Shaping an antibody against a bacterial avidin

The starting design is an antibody Fv that sits mainly on the strands of an avidin from Alphaproteobacteria. Whether each set of changes helps, harms or leaves binding alone is decided by calculation, and the structures are likewise computed rather than measured.

Target sequence, possibly a single domain: MKKFLACALFLGAAFVTPAQAQTVRAGTYNVEGTNLDGSAYKGTAKISLTSETTCAIEWKTGSSTSSGICMLYGDSFAAGYVLGKAVGLVVYKVNDDGSLEGAWTISGKDGSGTENLTPQ

Starting design: VH: EVQLVQSGAEVKKPGESLRISCKGSGYSSNFPNISWVRQMPGKGLEWMGRILTWFELKNYSPSFQGHVTLSADKSISTAYLQWSSLKASDTAIYYCARQDYRLYRGFDSWGQGTLVTVSS VL: DIQMTQSPSSLSASVGDRVTITCRASQSISDYLNWYQQKPGKAPKLLIYAADNLQSGVPSRFSGRLSGTDFTLTISSLQPEDFATYYCQQSYGLRGTFGQGTKVEIK

Heavy-chain residues carry the prefix H:, light-chain residues L:, and target residues none. Numbering runs sequentially along each chain rather than following an antibody scheme.

In CDR-H2, H:Trp54 lies against Ser76, Val91 and Lys93, while H:Phe55 covers Val91, Glu101, Gly102 and Ala103. H:Asn33 in CDR-H1 hydrogen-bonds to Glu101, and H:Tyr101 in CDR-H3 to Asp97, Ser99 and Asn116. The light chain meets Glu32, Gly38, Ala40 and Lys42. Each new design is built on, and compared with, the best so far, called the baseline.

What happens with H:R50K, H:Y101G, L:L94G and L:R95N?

Prediction: The effect on binding is negative, and the baseline stays. Glycine at H:101 keeps the backbone hydrogen bond to Asn116 but gives up the ring's packing and the bonds to Asp97 and Ser99. L:Gly94 likewise keeps only its backbone bond to Gly38, and the faint contacts of both arginines vanish. Lost side-chain packing is a plausible cause.

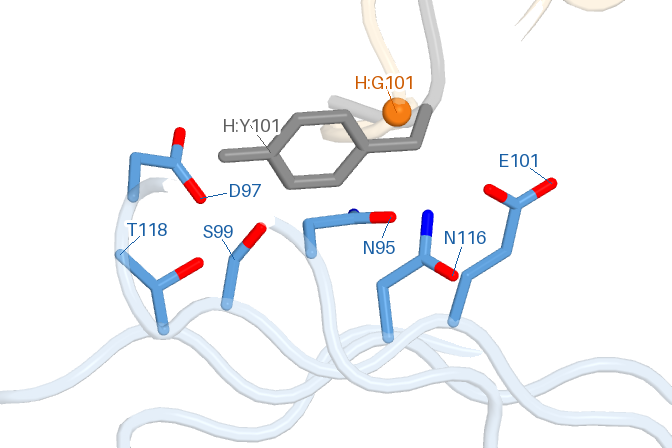
H:Y101G near Asp97, Ser99, Glu101 and Asn116, with the old side chain gray, the new residue orange and target residues blue. Dashes in these pictures mark polar contacts in a single prediction; the discussion ignores those that don't recur across predictions.

How does the combination H:W54F, H:Y101F and H:R105Y fare?

Prediction: It is computed to be favorable and becomes the baseline. H:Phe101 still rests on Glu101 and Asn116, and although the tyrosine's hydrogen bonds go, neighboring H:Arg102 now engages Asp97 and Ser99. H:Tyr105 reaches Glu32 and bonds to Asn116, where arginine had no lasting contact. These gains may outweigh the smaller footprint of H:Phe54, now on Lys93 alone, and the loss of L:Leu94's hold on Gly38.

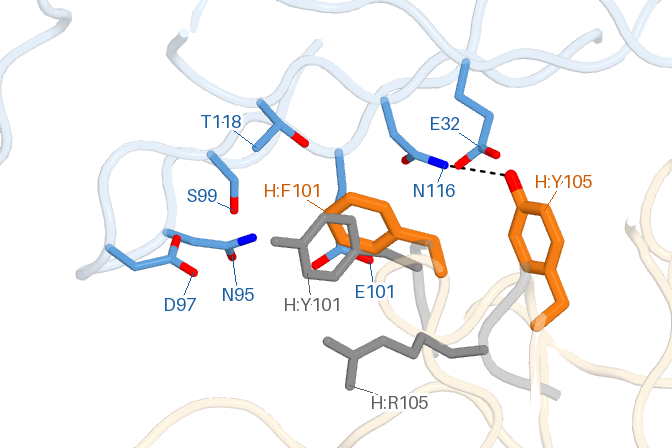
H:Y101F and H:R105Y with Glu32, Asp97, Ser99, Glu101 and Asn116.

What about H:F54I and H:F55R, together with L:G93T and L:L94T in CDR-L3?

Prediction: Binding is predicted to weaken sharply, so none is kept. No reliable complex emerges, leaving only the old contacts to reason from. H:Phe55 covered a largely nonpolar patch that may suit arginine poorly, H:Phe54 lay on Lys93, and L:Gly93 sat close to the target around Gly38.

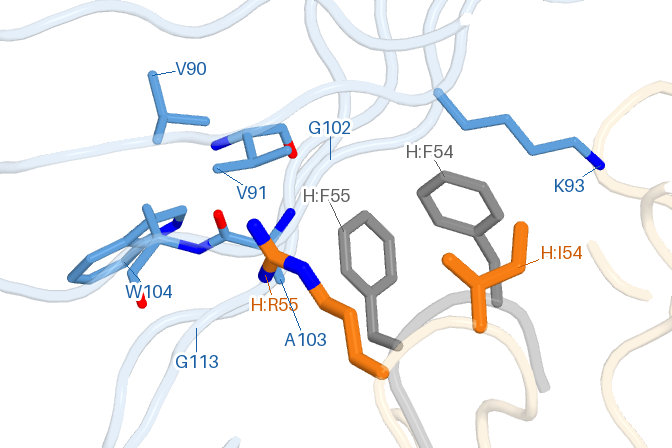
H:F55R and H:F54I laid onto the earlier design's pose, near Val91, Lys93, Gly102 and Ala103.

Do H:N30S and L:L94S alter anything?

Prediction: The pair is expected to strengthen binding and is carried forward. In CDR-H1, asparagine only grazed Lys93, whereas the shorter serine hydrogen-bonds to it. L:Ser94 has less contact with Thr34 than leucine did, so the new bond is the likelier explanation, though neither change is tried alone.

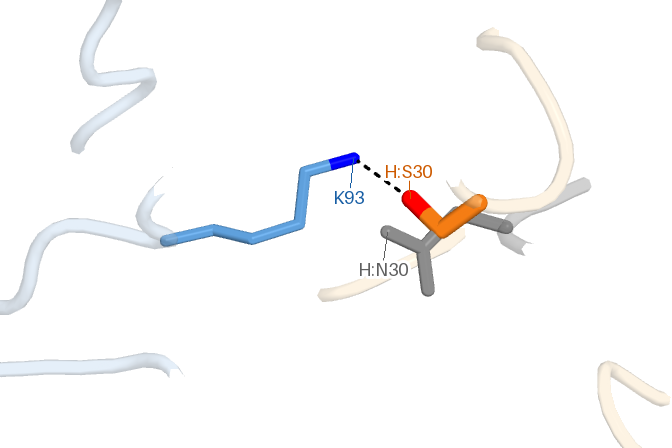
H:N30S beside Lys93.

Where do H:Y104K, L:S30D, L:N53T and L:G96A lead?

Prediction: The effect is positive, and all four join the baseline. H:Tyr104 and L:Ser30 only brushed Lys42. Now H:Lys104 forms a salt bridge with Glu32, and L:Asp30 in CDR-L1 forms one with Lys42, taking over from L:Asp31. Matching these opposite charges appears to repay both the closeness of H:Lys104 to the positive Lys42 and the loss of H:Tyr105's contact with Glu32. L:Ser94 also settles against Thr34 and bonds to the Gly38 backbone. The other two positions make no steady contact.

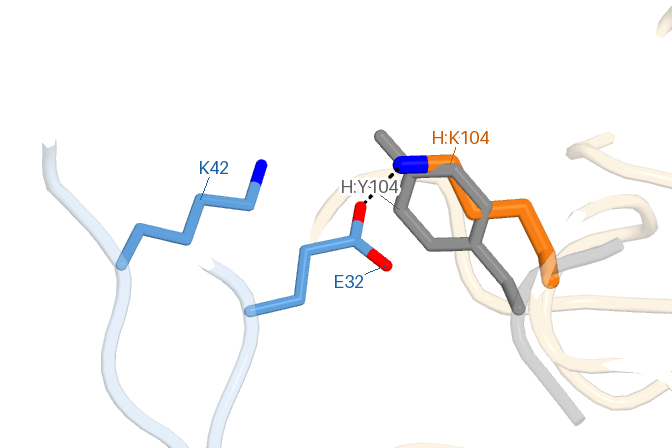
H:Y104K with Glu32 and Lys42.

What follows from H:S29H, H:L57V, H:R102L and L:Y32L?

Prediction: This design is computed to be strongly unfavorable and is set aside. H:His29 gains a hydrogen bond to Asp96, and H:Val57 still meets Ser112. However, H:Leu102 exchanges the Asp97 salt bridge for packing on Glu32 and Thr118, while L:Leu32 and H:Lys104 both lose their bonds to Glu32. Leaving acidic residues with nonpolar neighbors probably costs more than the new contacts return.

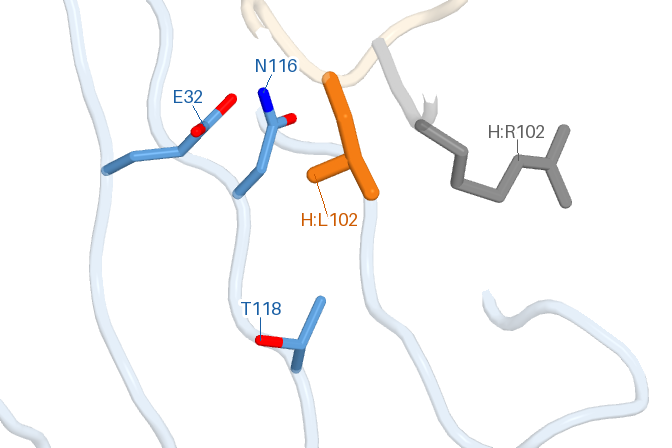
H:R102L near Glu32, Asn116 and Thr118, with the old binder laid onto the new pose.

How does CDR-H1 respond to H:S29P and H:N33E?

Prediction: A large loss of binding is expected, and the baseline holds. Glutamate at H:33 drops asparagine's hydrogen bond to Glu101 and may be repelled by that residue's negative charge. H:Pro29 lies against Asn95, where serine had grazed Asp96, but proline could also distort the loop.

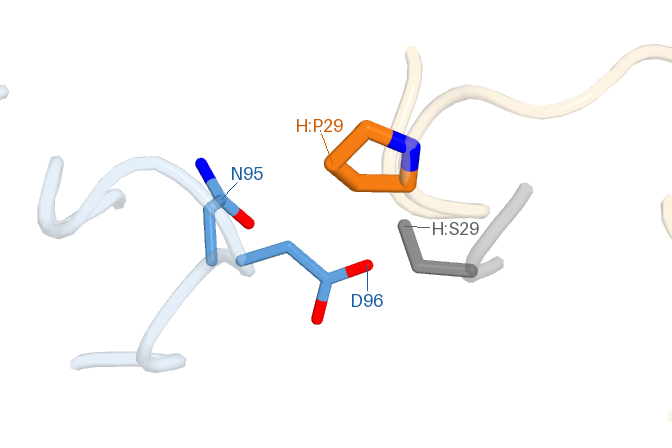
H:S29P near Asn95 and Asp96.

What is the effect of H:F55S, L:Y32F and L:G93D?

Prediction: It is strongly negative, and the changes are dropped. The complex cannot be placed with confidence, so the reasons are tentative. Serine is probably too small to cover H:Phe55's patch, phenylalanine lacks the hydroxyl that L:Tyr32 offered Glu32, and aspartate adds bulk and charge where glycine approached the target.

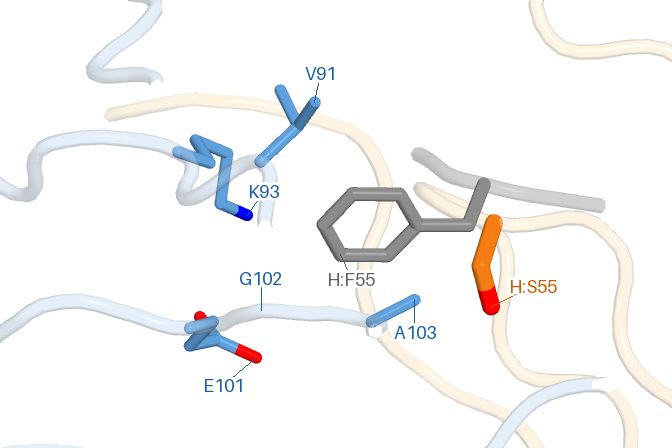
H:F55S with Val91, Glu101, Gly102 and Ala103.

And if the changes are H:S28F, H:L52E, H:R102Y and L:Y92R?

Prediction: They are computed to weaken binding greatly and are not retained. Again there is no trustworthy pose. Tyrosine cannot reproduce H:Arg102's salt bridge with Asp97, and L:Tyr92's ring is removed from Ala40. H:Ser28 and H:Leu52 had only marginal contact, with Asp96 and Thr114 respectively. The cause cannot be singled out.

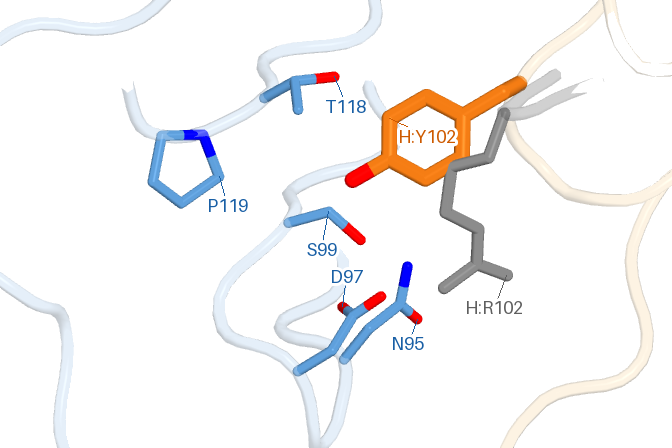
H:R102Y laid onto the earlier design's pose, near Asp97, Ser99 and Thr118.

How do H:F54W, H:F101H and H:K104Y compare with the baseline?

Prediction: The set is unfavorable, so the baseline stands. Tryptophan spreads back over Ser76 and Val91, and H:His101 adds hydrogen bonds to Ser99 and Glu101. Yet H:Tyr104 makes no stable contact where lysine paired with Glu32. That lost bridge may dominate, or the new polar bonds may fail to repay the cost of shedding water.

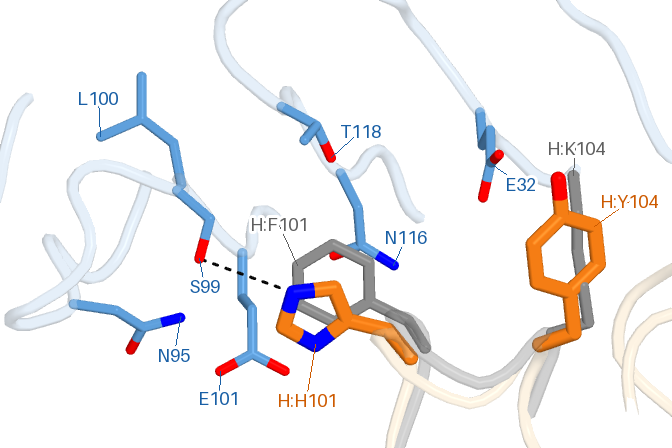
H:F101H and H:K104Y with Glu32, Ser99, Glu101 and Asn116.

What comes of H:F101W, H:Y105F, L:G93V and L:S94A?

Prediction: Modelled binding falls steeply, and the design is discarded. H:Trp101 keeps the packing and adds a bond to Glu101, but H:Phe105 cannot hydrogen-bond to Asn116. L:Val93 presses on Gly38, L:Ala94 loses the backbone bond there, and L:Tyr32 lets go of Glu32. Added bulk at L:93 may be displacing the light chain.

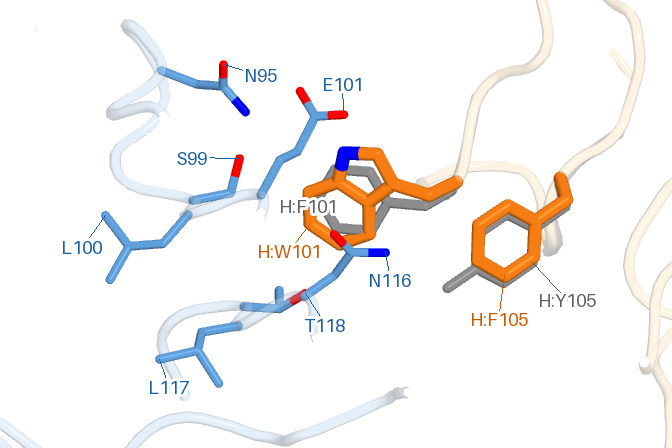
H:F101W and H:Y105F near Ser99, Glu101 and Asn116.

What do H:D100N, H:Y105H, L:D31N and L:S91G do?

Prediction: They are expected to strengthen binding and form the new baseline. The contacts hardly explain why. H:His105 merely skims Asn116, to which tyrosine was bonded, and the other three positions have no steady contact before or after. H:Phe54 does extend to Ser76. Removing two negative charges might help against this acid-rich surface, but that is conjecture.

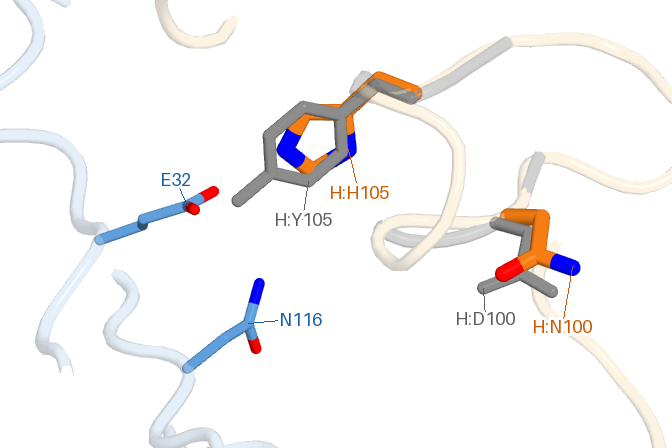
H:Y105H and H:D100N with Glu32 and Asn116.

How do H:S28K, H:F54L, L:Y32M and L:G93A turn out?

Prediction: The computed effect is strongly negative, and none is adopted. H:Leu54 keeps Lys93 but loses Ser76, and H:Ser30's bond to Lys93 disappears. L:Met32 neither bonds to Glu32 nor lies against Lys42 as tyrosine did. H:Lys28 and L:Ala93 touch the target only lightly, like their predecessors. The two missing rings are likely contributors.

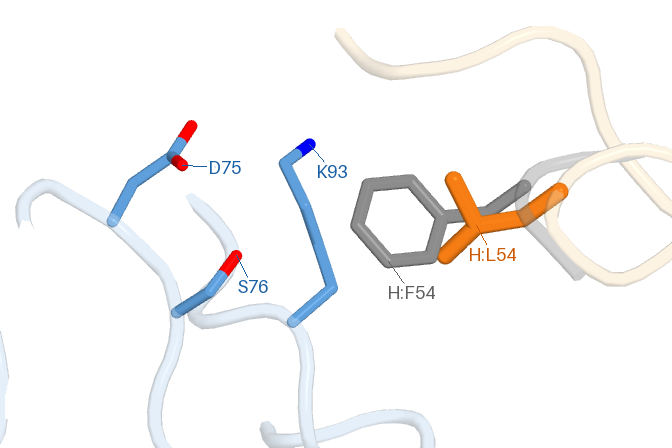
H:F54L near Asp75, Ser76 and Lys93.

What happens with H:N33R and L:Y92K?

Prediction: Binding is predicted to weaken, leaving the baseline unchanged. H:Arg33 turns the hydrogen bond to Glu101 into a salt bridge and also bonds to Asn116, while L:Lys92 stays on Ala40. Elsewhere, H:Ser28 gains a bond to Asp96, but H:Phe54 leaves Ser76 and L:Tyr32 leaves Lys42. The longer arginine may shift the fit, though the contacts give no clear answer.

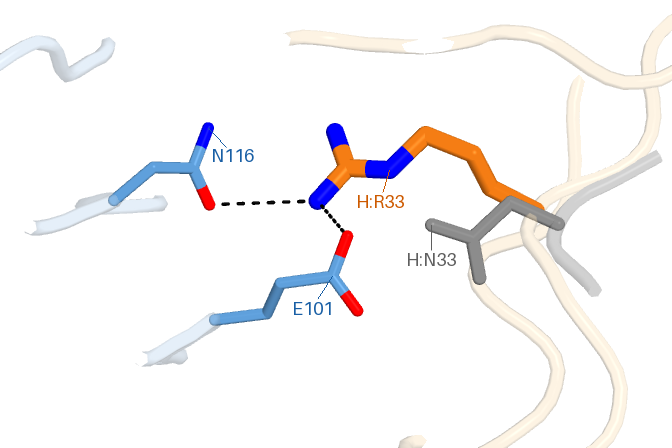
H:N33R with Glu101 and Asn116.

The best design overall carries H:N30S, H:W54F, H:D100N, H:Y101F, H:Y104K, H:R105H, L:S30D, L:D31N, L:N53T, L:S91G, L:L94S and L:G96A. It is predicted to bind far better than the start, with a confidently modelled interface.

Final design: VH: EVQLVQSGAEVKKPGESLRISCKGSGYSSSFPNISWVRQMPGKGLEWMGRILTFFELKNYSPSFQGHVTLSADKSISTAYLQWSSLKASDTAIYYCARQNFRLKHGFDSWGQGTLVTVSS VL: DIQMTQSPSSLSASVGDRVTITCRASQSIDNYLNWYQQKPGKAPKLLIYAADTLQSGVPSRFSGRLSGTDFTLTISSLQPEDFATYYCQQGYGSRATFGQGTKVEIK

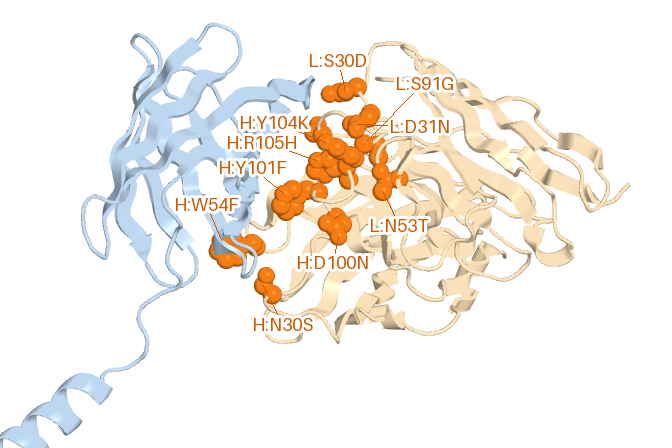
The final complex, with the target pale blue, the binder pale orange and side chains that differ from the start as orange spheres.

Because changes always come in groups, the lessons for single positions are inferences. The predictions favor aromatic rings on the target's strands: H:Phe55 over Val91 and Ala103, H:Phe54 on Ser76 and Lys93, H:Phe101 across Ser99, Glu101 and Asn116, and L:Tyr92 on Ala40. They favor complementary charges at H:Arg102 for Asp97, H:Lys104 for Glu32 and L:Asp30 for Lys42. Neutral hydrogen-bonding partners complete the interface, with H:Ser30 at Lys93, H:Asn33 at Glu101 and L:Tyr32 at Glu32, while L:Ser94 meets Gly38 through its backbone.

The predictions argue against a charge of either sign at H:33, non-aromatic residues at H:54 or H:55, and anything larger than glycine at L:93. Every design that replaces L:Tyr32 or H:Arg102 also fares much worse. Above all, they favor keeping this combination of rings and charge pairs intact over gaining an extra hydrogen bond at its expense.